Engineer: The target is large ribosomal subunit protein uL18 from the Patescibacteria group.

Target sequence: MTTKMNKRINSQRRAKRNRAKLELEWTDRPRLSVFISNNHVYGQIIDDKKGVTLVSANDKEIEKTGGKNIEISQKVGELLGQKAKDKKINSVVFDRGAKRYHGRVKALAEGARKELSF

Starting minibinder: SMSLFQRLMAAFEDYREALGDKDFEELSPEEQKEYEAFADDIIEYEQSKGKPSEALEQRIEDRIEENEEVIEEIEAAQ

Here is the predicted structure of the unmutated complex.
């Protein structure tokens, strides 16, 4: 069950990812990806065709003077948007992996929207 | 061909999909610990600015190779 089932499951996941990548290849826009945890708030903008991260920002780059987690997340989003603007990136596709649009994810995205369209 | 970082991010995407629609706070303590360890490697790679140590590279390769077993454990616990 383990090895044989793992190969089947891996094949199904690769097929799903390949279809998603094909969808992204039909747009000229890079992809905004976000993840958040107790220790991390992270955003990046990816050019999937070239396989590179164009810009990224994380909470380690934000001065933490007692701000709340929501405020820190918004500042990370603002920093990401500013870096994107400096690289002439004005429009992105929001990563479908960020399925719940609330809390810190929403705060980051709203901060980024000050400079980015999505 | 994908870079090591791109492979790490793809593995992370698979891992997060296996966790489902849960917010980080809804994860079990064990899942939170593994999530943080995964995220730590991503941030450490970014801080290396394209020059990761050999130890970091090996840790990332191990994480990528072990990812499917980690996902199976998540799915079996659901």
């Amino acid at each position: 069950m383990t090895t044989k089932m793992n190969k089947r499951i891996n094949s199904q996941r690769r097929a799903k990812r390949n279809r998603a990548k094909l969808e992204l290849e039909w747009t000229d826009r890079p992809r905004l990806s976000v993840f958040i945890s107790n220790n991390h708030v992270y955003g990046q903008i990816i050019d999937d065709k070239k396989g590179v991260t164009l810009v990224s920002a994380n909470d380690k780059e934000i001065e933490k003077t007692g701000g709340k987690n929501i405020e820190i997340s918004q500042k990370v989003g603002e920093l990401l948007g500013q870096k994107a603007k400096d690289k002439k990136i004005n429009s992105v596709v929001f990563d479908r992996g960020a399925k719940r649009y609330h809390g810190r994810v929403k705060a980051l995205a709203e901060g980024a929207r000050k400079e980015l369209s999505f | 061909s994908m870079s090591l970082f791109q492979r790490l991010m793809a593995a992370f995407e698979d891992y997060r999909e296996a966790l489902g629609d849960k917010d980080f706070e809804e994860l079990s303590p064990e899942e939170q610990k593994e999530y943080e360890a995964f995220a730590d490697d991503i941030i450490e790679y970014e801080q290396s600015k394209g020059k990761p140590s050999e130890a970091l590279e090996q840790r990332i390769e191990d994480r990528i190779e072990e990812n499917e077993e980690v996902i199976e454990e998540i799915e079996a616990a659901q």

Analyst: Every structure and binding outcome here is computed rather than measured.

Engineer: What does D14F do in the binder's first helix?

Analyst: It is predicted to bind worse. D14 forms a salt bridge with target R17, whereas phenylalanine lies against target A15 and K16. The binder shifts, and its third helix loses contacts with target N6, N10 and R13. The new packing apparently cannot repay those losses.

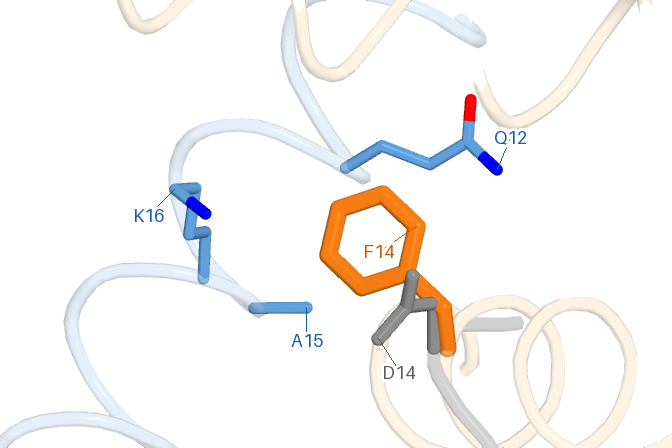
D14F, with the old side chain gray, the new one orange, and target Q12, A15 and K16 blue. Each close-up shows one of several predicted models, with close polar atoms joined by dashes; some don't hold up in repeat predictions, and the text doesn't count them.

Engineer: And E26A, in the loop after that helix?

Analyst: Computed binding goes up, so the edit is kept. Alanine gives up a salt bridge with target R100, while binder D21 gains packing against target G97 and a backbone hydrogen bond with target A98. The loop may settle differently, but the contacts don't clearly explain the gain.

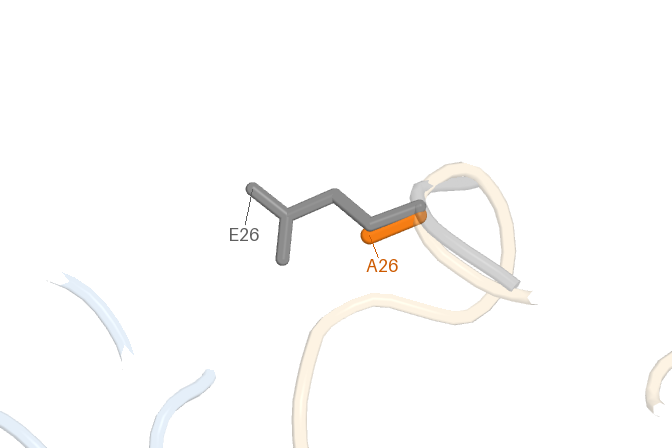
E26A in the binder.

Engineer: What about adding K22I, D23M and E46D?

Analyst: Predicted binding is greatly reduced. In the loop, I22 loses lysine's faint contacts, and M23 rests against target H102, replacing contacts with target K99 and the R100 backbone. In the second helix, the shorter D46 keeps hydrogen bonds to target Y42 and S56 but loses the one to N58. The binder also moves, and no single edit can be blamed.

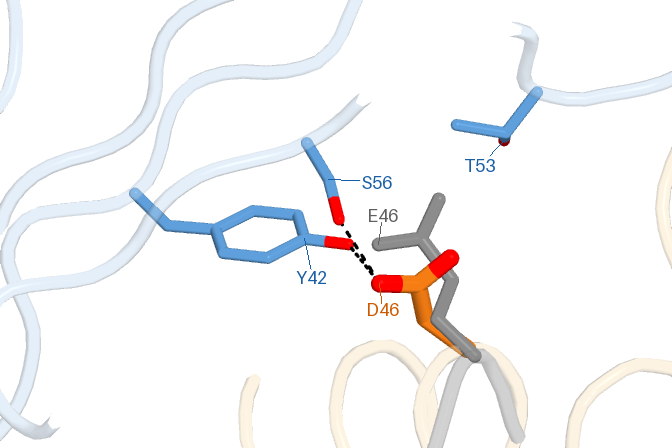
E46D with target Y42, T53 and S56.

Engineer: How do F5S, E13D and D23E fare together?

Analyst: They are expected to reduce affinity. In the first helix, S5 gains a hydrogen bond to the target G51 backbone, and D13 retains the salt bridge with target R31. E23 trades the loop's contacts with target K99 and R100 for a hydrogen bond to H102. The binder repositions and D21 leaves target G97, so a disturbed loop may contribute.

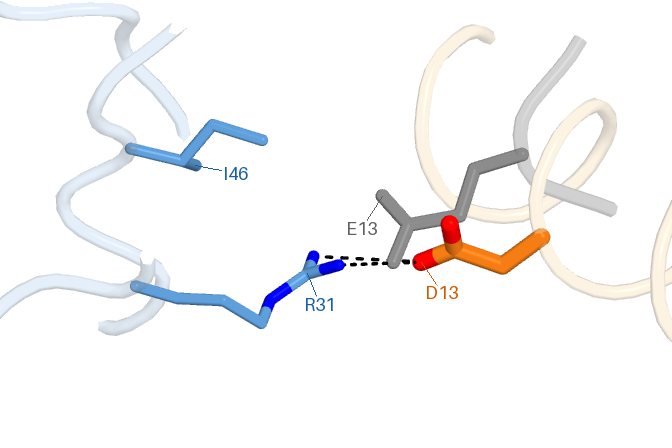
E13D with target R31 and I46.

Engineer: What happens with A39M, I43V and E68D?

Analyst: This variant is predicted to bind better and becomes the best design so far. In the second helix, M39 meets target F35 and H40 as alanine did, perhaps covering those rings more fully. V43 stays against target H40, N58 and K60 but leaves Y42. In the third helix, D68 touches target N6 and hydrogen-bonds to N10, where E68 had no stable partner. Any of the three could contribute.

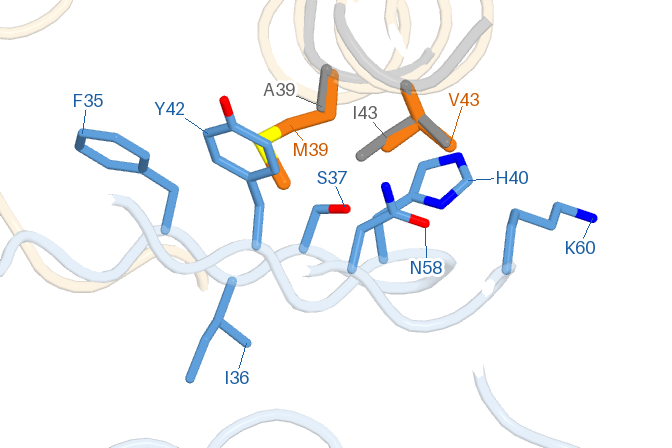
I43V and A39M with target F35, H40, Y42, N58 and K60.

Engineer: Suppose that methionine changes again, with M39R?

Analyst: Computed binding goes down sharply. No reliable placement emerges, so arginine's contacts are unknown. A long, charged side chain probably suits the patch at target F35 and H40 less well than alanine or methionine.

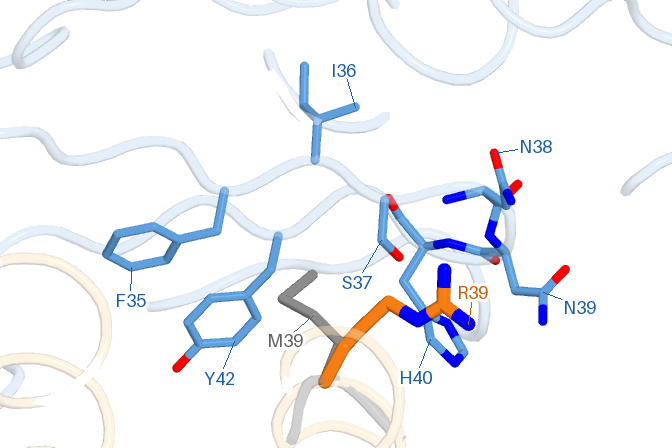
M39R laid onto the earlier pose, with target F35, H40 and Y42.

Engineer: What about D40Y with E46A, in the same helix?

Analyst: The pair is predicted to be very damaging. D40 hydrogen-bonds to target H40, which tyrosine only grazes. A46 touches target T53, losing glutamate's packing against Y42 and hydrogen bond to S56. The binder shifts, plausibly because two polar anchors disappear together.

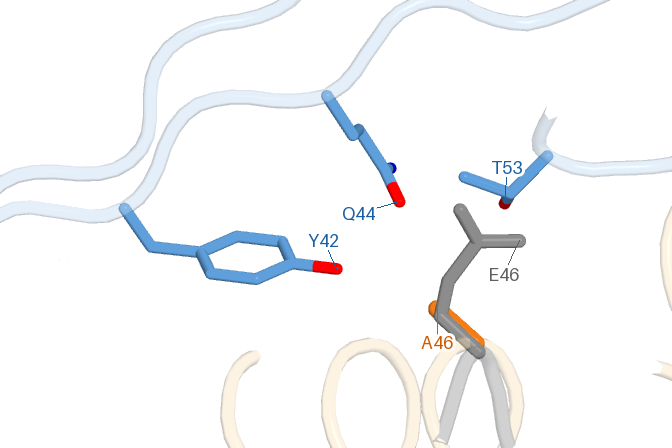
E46A with target Y42, Q44 and T53.

Engineer: And E31Q in the second helix, with I71V in the third?

Analyst: Predicted binding is improved, and both edits carry forward. Position 31 has no lasting target contact before or after, and valine loses isoleucine's light touch on target R13. Binder D23 also loses its bonds to target R100, so the contacts leave this gain unexplained.

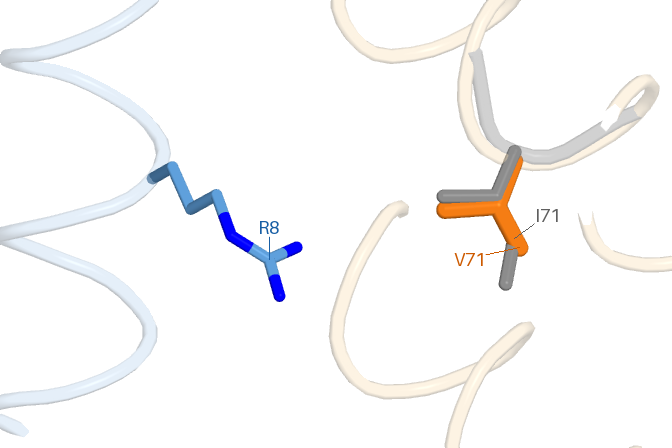
I71V with target R8.

Engineer: How does the combination of A26E, E34Y and S48T do?

Analyst: It is predicted to bind worse. Neither the loop position nor the two second-helix positions engage the target steadily, before or after. Binder E13 gains a salt bridge with target R31, which doesn't account for a decline.

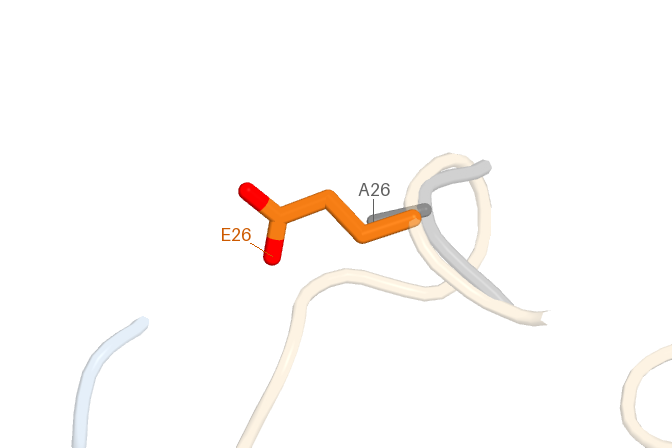
A26E in the binder.

Engineer: What does Y35L do in the second helix?

Analyst: It is expected to reduce affinity greatly. Tyrosine rests against target S37, while leucine finds no regular partner. The binder moves and D23 loses target K99, suggesting that the aromatic ring helps seat both helix and loop.

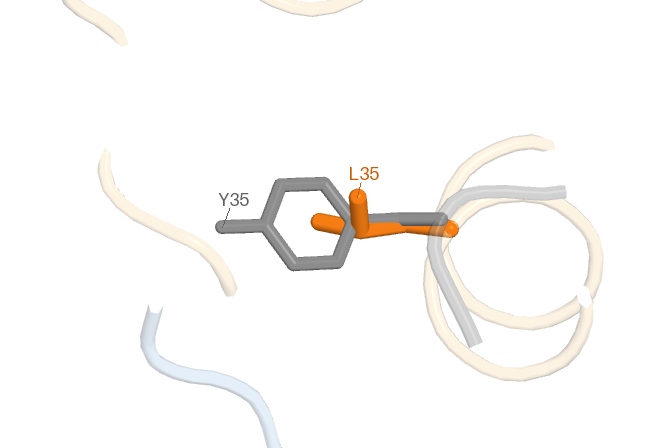
Y35L in the binder.

Engineer: What about A26E with E66A?

Analyst: Predicted binding is essentially unchanged, and neither edit is kept. E26 only brushes target R100, and position 66, in the third helix, makes no consistent contact with either side chain.

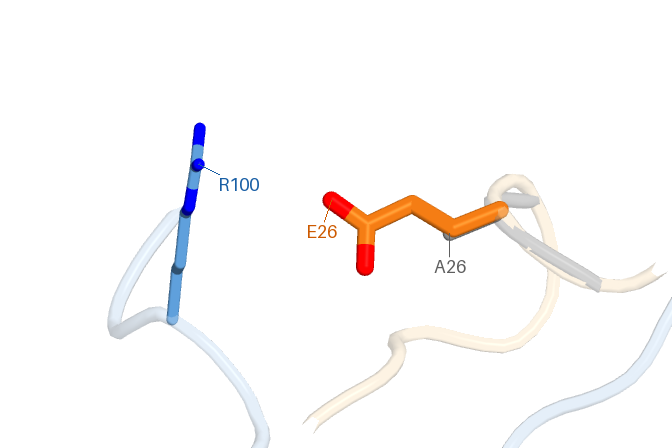
A26E with target R100.

Engineer: And D21Y in the loop?

Analyst: It is predicted to be tolerated, with no gain, so D21 stays. Aspartate now only skims target G97, A98 and K99, and tyrosine similarly skims target R17 and A98. This position appears peripheral in the best design so far.

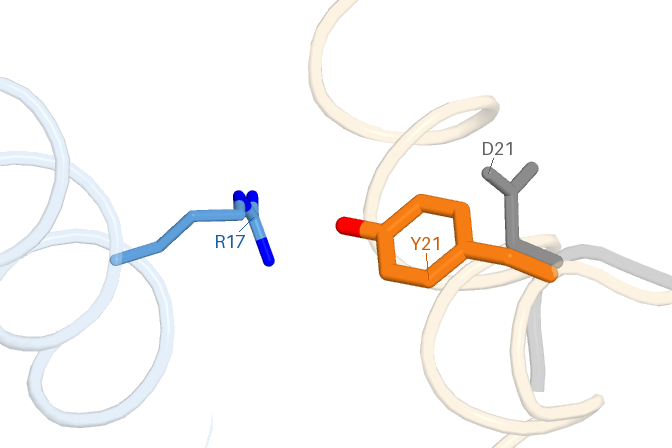
D21Y with target R17.

Engineer: What if A26E is paired with E34Y?

Analyst: Computed binding goes down. Neither position holds a target contact in either form, but binder E46 loses its hydrogen bond to target Y42. The harm may therefore be indirect.

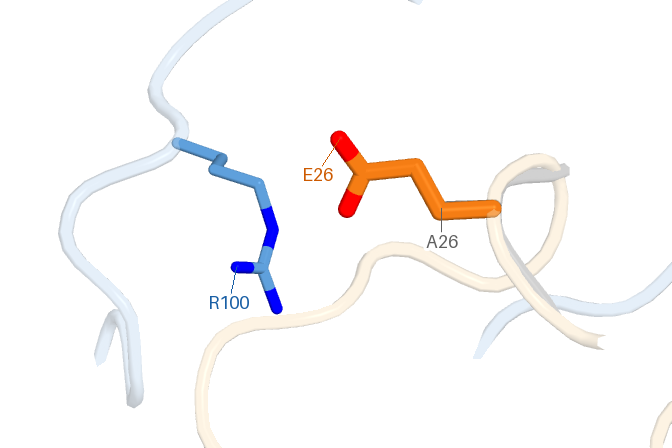
A26E with target R100.

Engineer: How does E36I fare in the second helix?

Analyst: That variant is predicted to bind far worse. E36 hydrogen-bonds to target S37 and N39 and to the backbone of N38 and N39. Isoleucine's side chain cannot make such bonds, and the variant has no dependable pose. The carboxylate probably anchors the binder to this target loop.

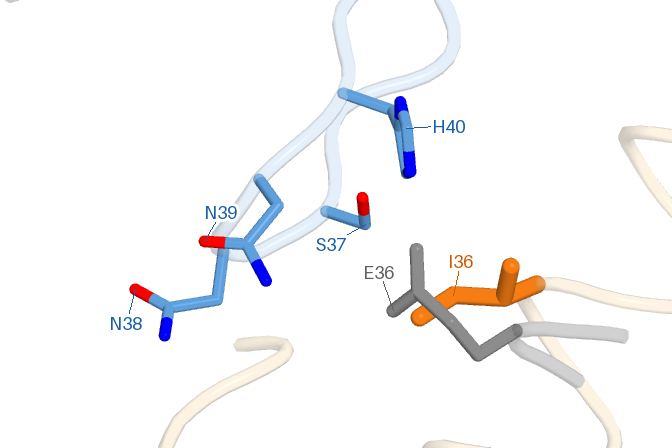
E36I with target S37, N38, N39 and H40.

Engineer: What about F24P with E46I?

Analyst: Predicted binding is much reduced. In the loop, proline keeps phenylalanine's contact with target S37 but loses N38. I46 still lies against target Y42, but without glutamate's hydrogen bonds to Y42 and S56. Either loss could matter, as could proline's constraint on the backbone.

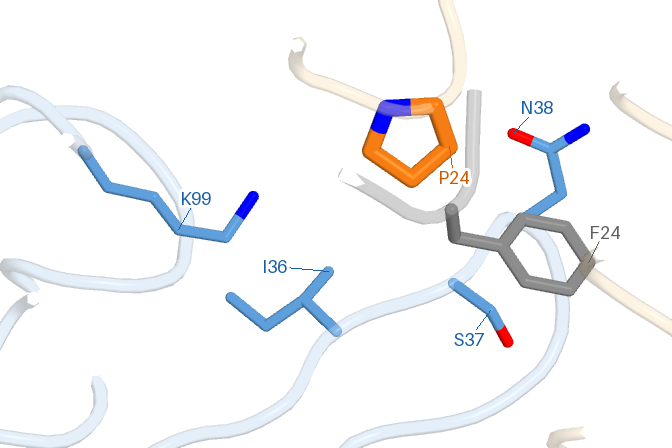
F24P with target I36, S37, N38 and K99.

Engineer: And A26E alone?

Analyst: Computed binding stays about level, so A26 remains. Neither residue contacts the target steadily, which suggests that alanine's earlier advantage depended on the surrounding design. This also points to E34Y as the likely liability when paired with A26E.

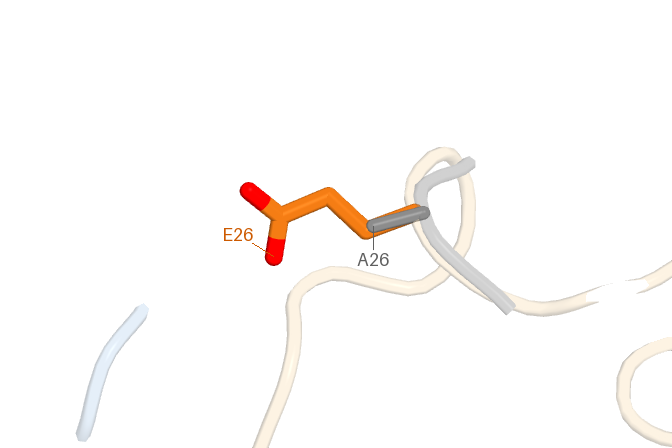
A26E in the binder.

Engineer: Which design is best overall?

Analyst: The one carrying E26A, E31Q, A39M, I43V, E68D and I71V. It is predicted to bind far better than the start, with a confidently modelled interface.

Its sequence: SMSLFQRLMAAFEDYREALGDKDFEALSPEQQKEYEAFMDDIVEYEQSKGKPSEALEQRIEDRIEENDEVVEEIEAAQ

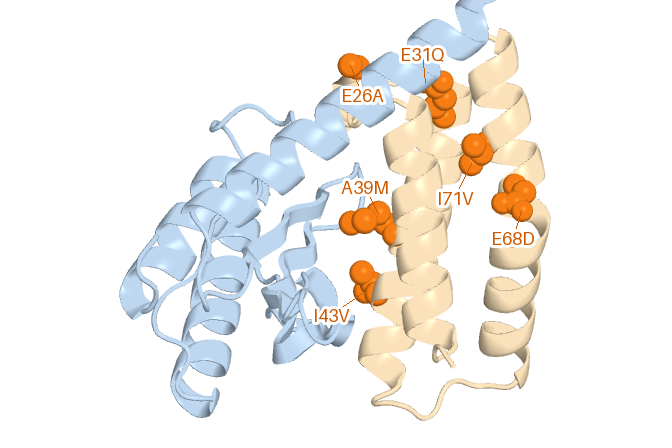
The final complex, with the target pale blue, the binder pale orange and side chains that differ from the start as orange spheres.

Engineer: What does this target want from a binder?

Analyst: The predictions favor a second helix that combines polar anchors with nonpolar packing. Single edits give the clearest support to glutamate at binder position 36, bonding to the target's S37 to N39 loop, tyrosine at 35 against target S37, and a nonpolar residue such as methionine at 39 against target F35 and H40.

Combined edits suggest, less firmly, keeping binder D40 for target H40, binder E46 for target Y42 and S56, and the binder loop's D23 and F24 for target K99, S37 and N38. Binder I42 and V43 add packing, and E25 pairs with target R104, though their individual worth is untested.

The predictions argue against arginine at 39, leucine at 35, isoleucine at 36, phenylalanine at 14 and probably tyrosine at 34. Every variant that shortens E46 or removes its charge is also predicted to bind far worse, though always alongside other edits.